An exposed valine on a β-strand lay at the heart of the binding site on the target, a transglutaminase-like domain-containing protein. The binder was a 66-residue minibinder. All structures and binding effects described here were computed, and none was measured.

Target sequence: MTFVRYHVRHETLYQYDQVVGESHHLLRLTPRALPWQKNLEHHLAISPEPSARRSFLDCFGNQITKIHFTADHEYLEIISEFWVELRKRPKPSAAAAKISWETVRDSLRYSADRKFSSDHLQATAFRFVSTNVPIDSQYAAYAREAFLPGRPLVEAADALMRMIHRDFHFDATATETSTPVEQAFKARRGVCQDFSHIMIACLRSVGLAARYMSGYILTHPPEGKERLVGADATHAWVAVFVPDFGWLELDPTNALRPDLEHITLGWGRDFSDTTPMRGVLLGGGDHEPEIAVTVVPEEEFASLYSDGETYLEEISP

Starting binder: GVTAEEFKAGSDANPGAFRDEFGRRLSAVEALRDFYGDDFEIPDDYDLSLIDPSFFQFLLRFLFPN

Predicted structure:
Amino acid sequence: MTFVRYHVRHETLYQYDQVVGESHHLLRLTPRALPWQKNLEHHLAISPEPSARRSFLDCFGNQITKIHFTADHEYLEIISEFWVELRKRPKPSAAAAKISWETVRDSLRYSADRKFSSDHLQATAFRFVSTNVPIDSQYAAYAREAFLPGRPLVEAADALMRMIHRDFHFDATATETSTPVEQAFKARRGVCQDFSHIMIACLRSVGLAARYMSGYILTHPPEGKERLVGADATHAWVAVFVPDFGWLELDPTNALRPDLEHITLGWGRDFSDTTPMRGVLLGGGDHEPEIAVTVVPEEEFASLYSDGETYLEEISP
Amino acid sequence: GVTAEEFKAGSDANPGAFRDEFGRRLSAVEALRDFYGDDFEIPDDYDLSLIDPSFFQFLLRFLFPN
């Protein structure tokens, strides 16, 4: 049984223009465990030391760490660090891979008339409008090229993923985290968040259950160049519910099925359920976080960190 | 305690009281949405004791300082 092992370091630094007198924050930085993902030695370091810190689960099962500062501070540094072992994700059985998308759609609409598994009931929560994902005929119309009559859901979802990859241009300058999905859809430009939201909008608009997956992706240095600290990224992708299998993952940004290079942090209805950090502050002035993500294969770890190198250094105010 | 109606009125009177994780200004109602989700609503009869106590007291101290 083959697995790969990575070290993940996710650094977030706020350098406030004005002193923060009191603040509350919610952190979604604890990776989920899965049959194909075992997280080891997770450490969440917070500087300065918060006045209070506790953790709980949200309704999706994601761990949230709540922190509270009552003392004045001019910066906030949050470092999430862990080892992760990944195994190959399961594939649908031949039977599950044959279920038509209409059969799945109809099974999700008529839940009150028959006994469903727990998985089926949980899936119904992911077929409705959410904060960042509309349901509309324009998304259904776009999806129709993929969702031909009688087509197996697995094939249709894969085709939709490849259509989005074909039709949309990756452009970090075209959108922001708050950009509405409709705007990104019309522009045919965006980043992994936008493409994931567009795919989910398409899936929900044809009556299917789809969820937003948040995590990290291993990046590969350009040919001939060494891996750099801080050069990796947070990532987003999609899962669609397939009866008798579970959640089939699809990455429309890269046109592939996530496997040994996708590390799951958590999931929800859309980006609003997986935001790594939310905060409410008195003070702080204008500020934006500095973020660095490093994902390194186990065999490269010692070489990458031989000089004690970190990407985000402690601030000198 | 403070009713939902009183909280909303205090929030409306202080539209830029707080800041979010990107430095954007928030009212107290917007701060609740930042924490609990953008679709979070406070009906007039909502039991405000269901909100995290330390966070809620933080908002109240600013809106109703006496």

That valine, target V280, was surrounded by binder F18, A31, F35, F55 and F58. On either side of it, target G279 and L281 formed backbone hydrogen bonds with binder E21 and R19, respectively.

## Variant 1: D34V

Binder D34, in helix 2, formed a salt bridge with target R278 and hydrogen bonds with R278 and G279. Replacing it with valine was predicted to stabilize the complex, and this variant became the working design. V34 rested against target R278 and V280, while binder E21 took over the salt bridge. The substitution probably added nonpolar contact without leaving the arginine unpaired.

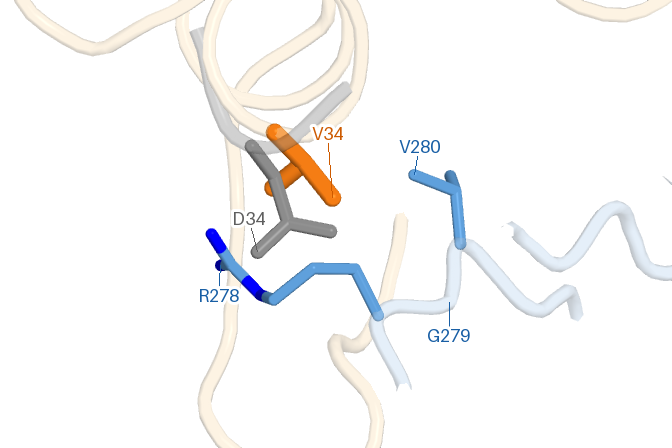
D34V beside target R278, G279 and V280, with the old side chain in gray, the new one in orange and target residues in blue. These views use one predicted model apiece and draw its polar contacts as dashes; the text goes by what most predictions agree on, which may be fewer bonds.

## Variant 2: L26I+F35M+I42L

Binder L26, in strand 2, only grazed target V280, and loop residue I42 had no lasting target contact. F35, in helix 2, lay against target H24, H25, L26, K66 and V280. Together the substitutions were predicted to stabilize the complex, and all three were carried forward.

M35 kept target H24, L26 and V280, while I26 and L42 stayed peripheral. Binder E21 regained a backbone hydrogen bond with target G279, and binder D38 gained a salt bridge with target R278. A flexible methionine may have let its neighbors settle, though its contribution was not isolated.

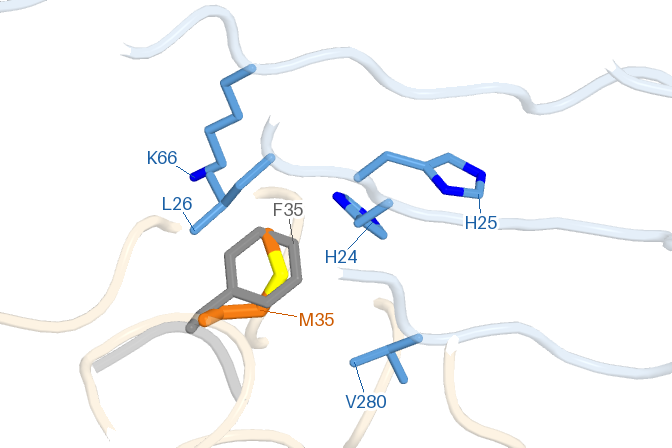
F35M with target H24, H25, L26, K66 and V280.

## Variant 3: R19E+G23S+R61K

Besides its backbone bond, binder R19 in strand 1 touched target G285 and formed a salt bridge with D286. Binder G23, in strand 2, skimmed the same loop, and R61, in helix 3, paired with target E22. The set was predicted to destabilize the complex severely and was dropped. No reliable pose emerged, so repulsion between E19 and target D286 remained only a plausible cause.

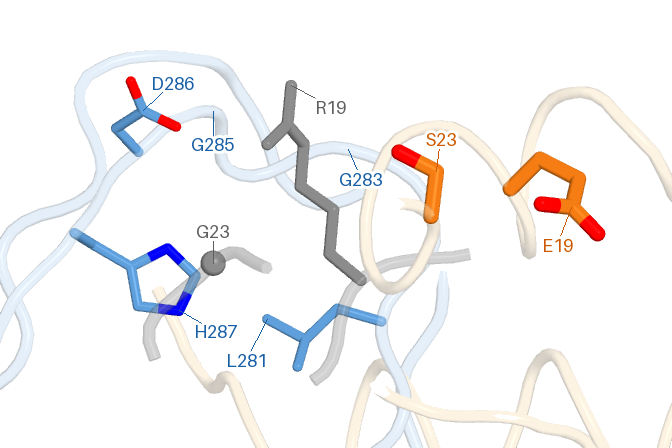
R19E+G23S laid onto the working design's pose, near target L281, G285, D286 and H287.

## Variant 4: R19A+D20E+G23I

Binder R19 and G23, both next to the target's G285–H287 loop, changed along with D20, which brushed target G279 and L281 from strand 1. Strong destabilization was predicted, and the working design stood. The variant could not be placed with confidence. Losing the arginine's salt bridge or crowding the glycine's space could have contributed.

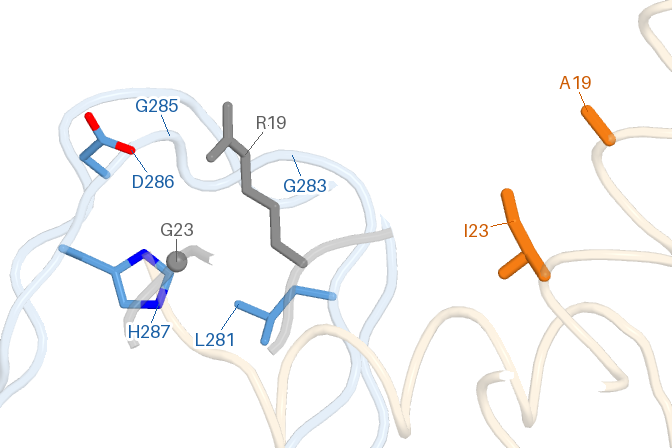
R19A+G23I overlaid on the working design's pose, with target L281, G285, D286 and H287.

## Variant 5: R19E+E21W+F22S

Binder R19 paired with target D286. In the following binder loop, E21 engaged target R278, G279 and H287, and F22 leaned on target P289. This combination was predicted to destabilize the complex and was not kept.

The backbone pairing survived, and W21 spread over target M277, R278 and G279. However, the salt bridges from positions 19 and 21 disappeared, and S22 did not reach P289. The tryptophan's packing apparently could not offset those losses.

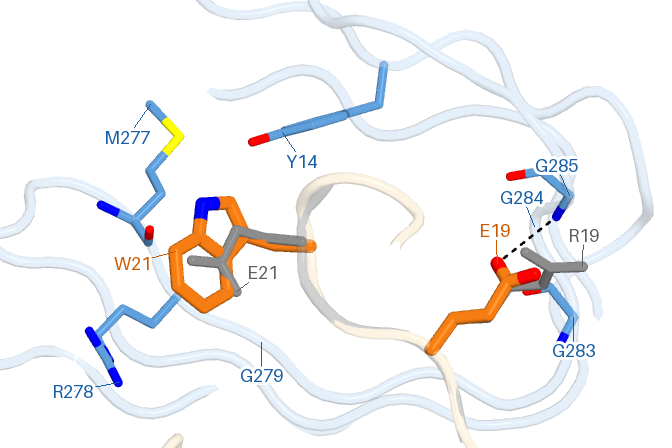
E21W+R19E with target M277, R278, G279 and G285.

## Variant 6: V34A

Binder V34 touched target R278, G279 and V280. Shortening it to alanine left predicted stability essentially unchanged, so valine stayed. A34 contacted only R278, which suggested that valine's extra reach mattered less than having a small, uncharged residue here.

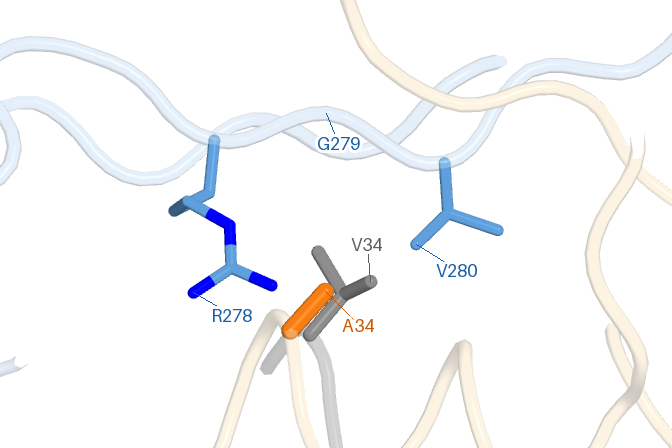
V34A beside target R278, G279 and V280.

## Variant 7: V34M

The same valine, lying across target R278 to V280, was next exchanged for methionine. The substitution was predicted to destabilize the complex and was set aside. M34 still met R278 and V280, but binder E21 lost its salt bridge with R278. The longer side chain probably disturbed a pairing that both valine and alanine allowed.

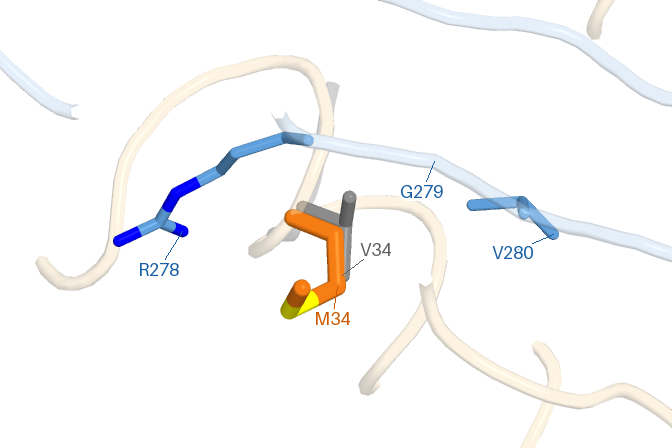
V34M beside target R278, G279 and V280.

## Variant 8: F62V

Binder F62, in helix 3, sat against target L282. Valine here was predicted to stabilize the complex and joined the working design. V62 touched the same leucine, so the contacts did not explain the gain.

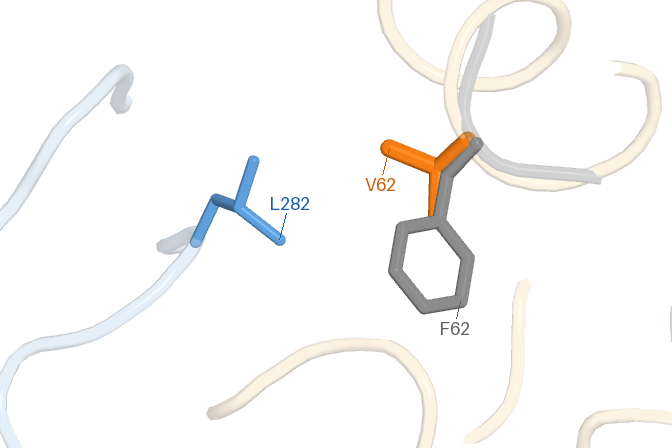
F62V next to target L282.

## Variant 9: F22I

The ring of binder loop residue F22 rested on target P289. With isoleucine in its place, the complex was predicted to be greatly destabilized, and phenylalanine was retained. There was no trustworthy pose to inspect. Aromatic rings often stack well on proline, and a branched aliphatic side chain may have been unable to supply that flat face or to suit the turn.

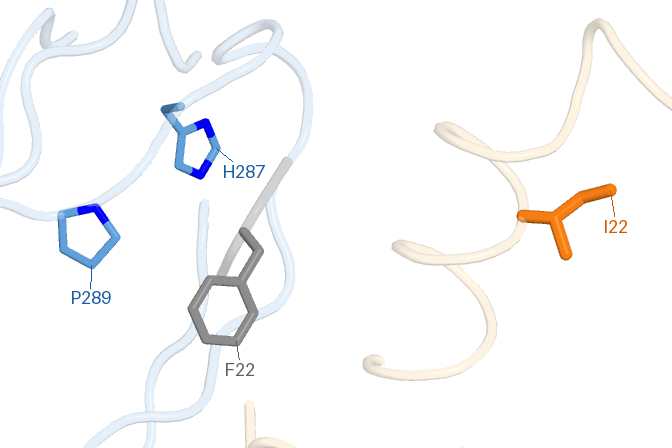
F22I laid onto the working design's pose, near target H287 and P289.

## Variant 10: R19H+M35E+D52Y

Binder R19 and loop residue D52 formed salt bridges with target D286 and R54, respectively, while M35 covered target H24, L26 and V280. The prediction was a large destabilization, and none of the three was adopted.

H19 kept the backbone bond with target L281 but turned to G283. Both E35 and Y52 met target K66, the first through a salt bridge. Those contacts were probably poor compensation for two lost charge pairs and the methionine's nonpolar packing.

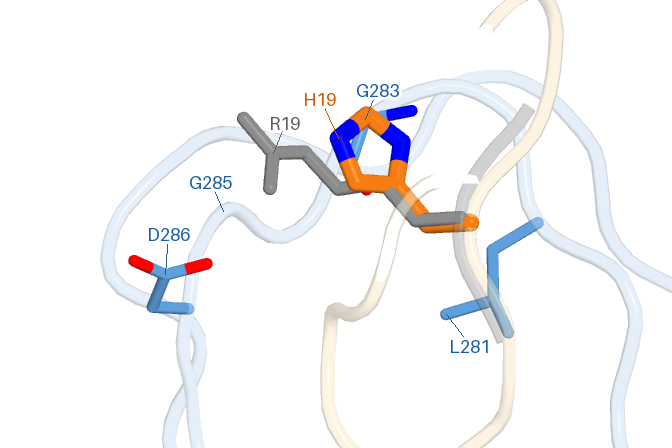
R19H with target L281, G283, G285 and D286.

## Variant 11: D52L

Binder D52, the partner of target R54, was then changed alone. Leucine was predicted to destabilize the complex, so aspartate remained. L52 found no persistent target contact, and binder F58 lost touch with target V280. The acid likely helped anchor the loop leading into helix 3.

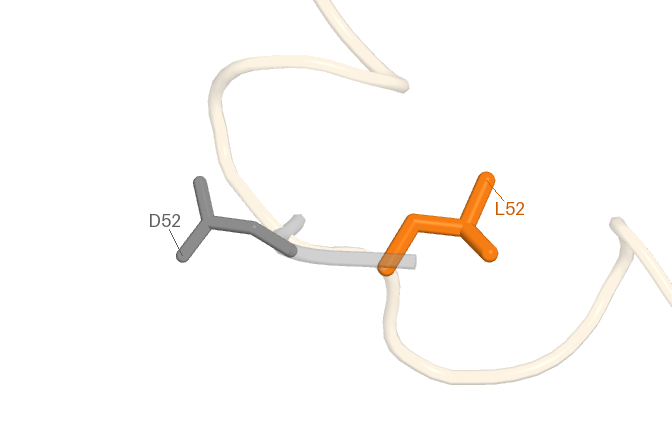
D52L with the earlier binder laid onto the new pose and no target residue close enough to draw.

## Variant 12: D20P+M35W+F58L

Binder D20 lightly touched target G279, L281 and H287, and M35 lay on target H24, L26 and V280. F58, in helix 3, spanned target E22, H24, V280 and L282. The trio was predicted to destabilize the complex sharply and was discarded. Without a dependable pose, the cause stayed open: proline might have distorted strand 1, tryptophan might have been too bulky, or leucine might have left a gap.

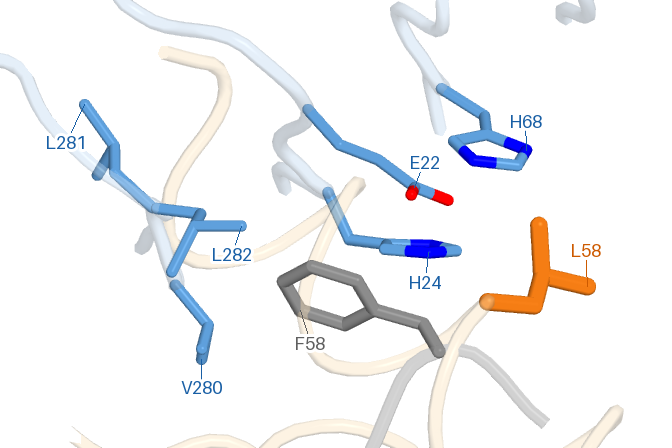
F58L overlaid on the working design's pose, with target E22, H24, V280 and L282.

## Variant 13: D38E

Binder loop residue D38 touched target T131 and paired with target R278. Glutamate was predicted neither to stabilize nor to destabilize the complex appreciably, and D38 was kept. E38 made both contacts, suggesting that the loop could accommodate either acid.

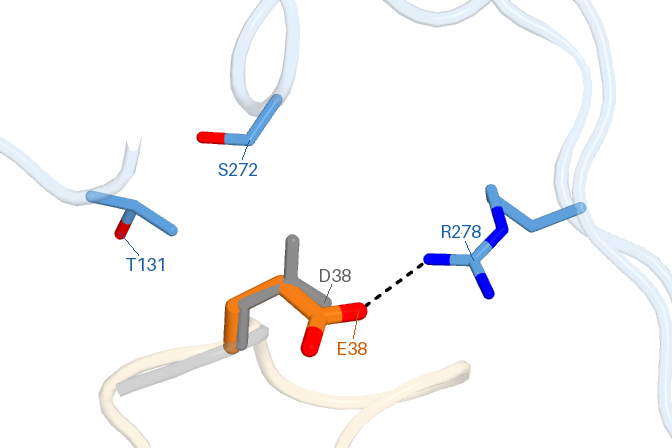
D38E with target T131, S272 and R278.

## Variant 14: R61D

Binder R61 formed a salt bridge from helix 3 to target E22. Reversing its charge made little difference to predicted stability, and arginine stayed. D61 had no sustained target contact, so that bridge probably contributed little.

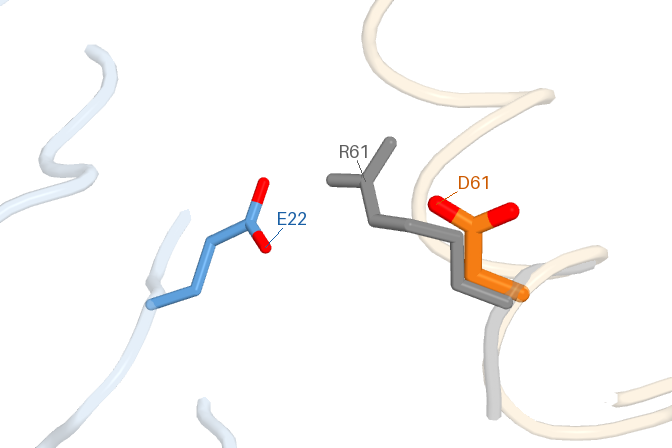
R61D near target E22.

## What the predictions favored

The best design was variant 8, which carried L26I+D34V+F35M+I42L+F62V. Its complex was predicted to be far more stable than the starting one, and its interface was modelled with confidence.

Final binder: GVTAEEFKAGSDANPGAFRDEFGRRISAVEALRVMYGDDFELPDDYDLSLIDPSFFQFLLRVLFPN

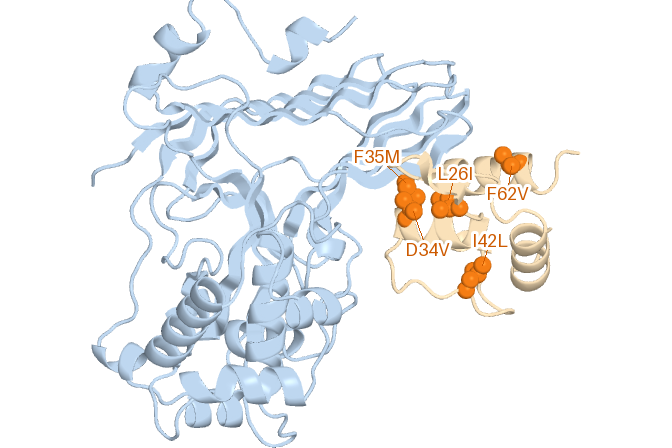
The whole final complex, with the target pale blue, the binder pale orange and side chains that differ from the start as orange spheres.

The predictions favored a binder that paired its backbone with target G279 and L281 and laid nonpolar side chains over target H24, L26, V280 and L282. Binder F18, A31, M35, F55, F58 and V62 supplied that cover, although only position 62 was tested alone, with valine preferred to phenylalanine. Binder position 34 was best small and nonpolar, and position 22 did best with phenylalanine against target P289.

Around this core, the favored design placed acids at binder positions 21 and 38 near target R278, aspartate at 52 near target R54, and arginine at 19 near target D286. Every variant that replaced R19 was predicted to be less stable, though each carried other substitutions too. Position 38 accepted either acid, and position 61 either charge. The predictions argued against aspartate or methionine at 34, isoleucine at 22 and leucine at 52, and, less directly, against combinations that altered D20 or G23 or put a charged or very bulky residue at 35.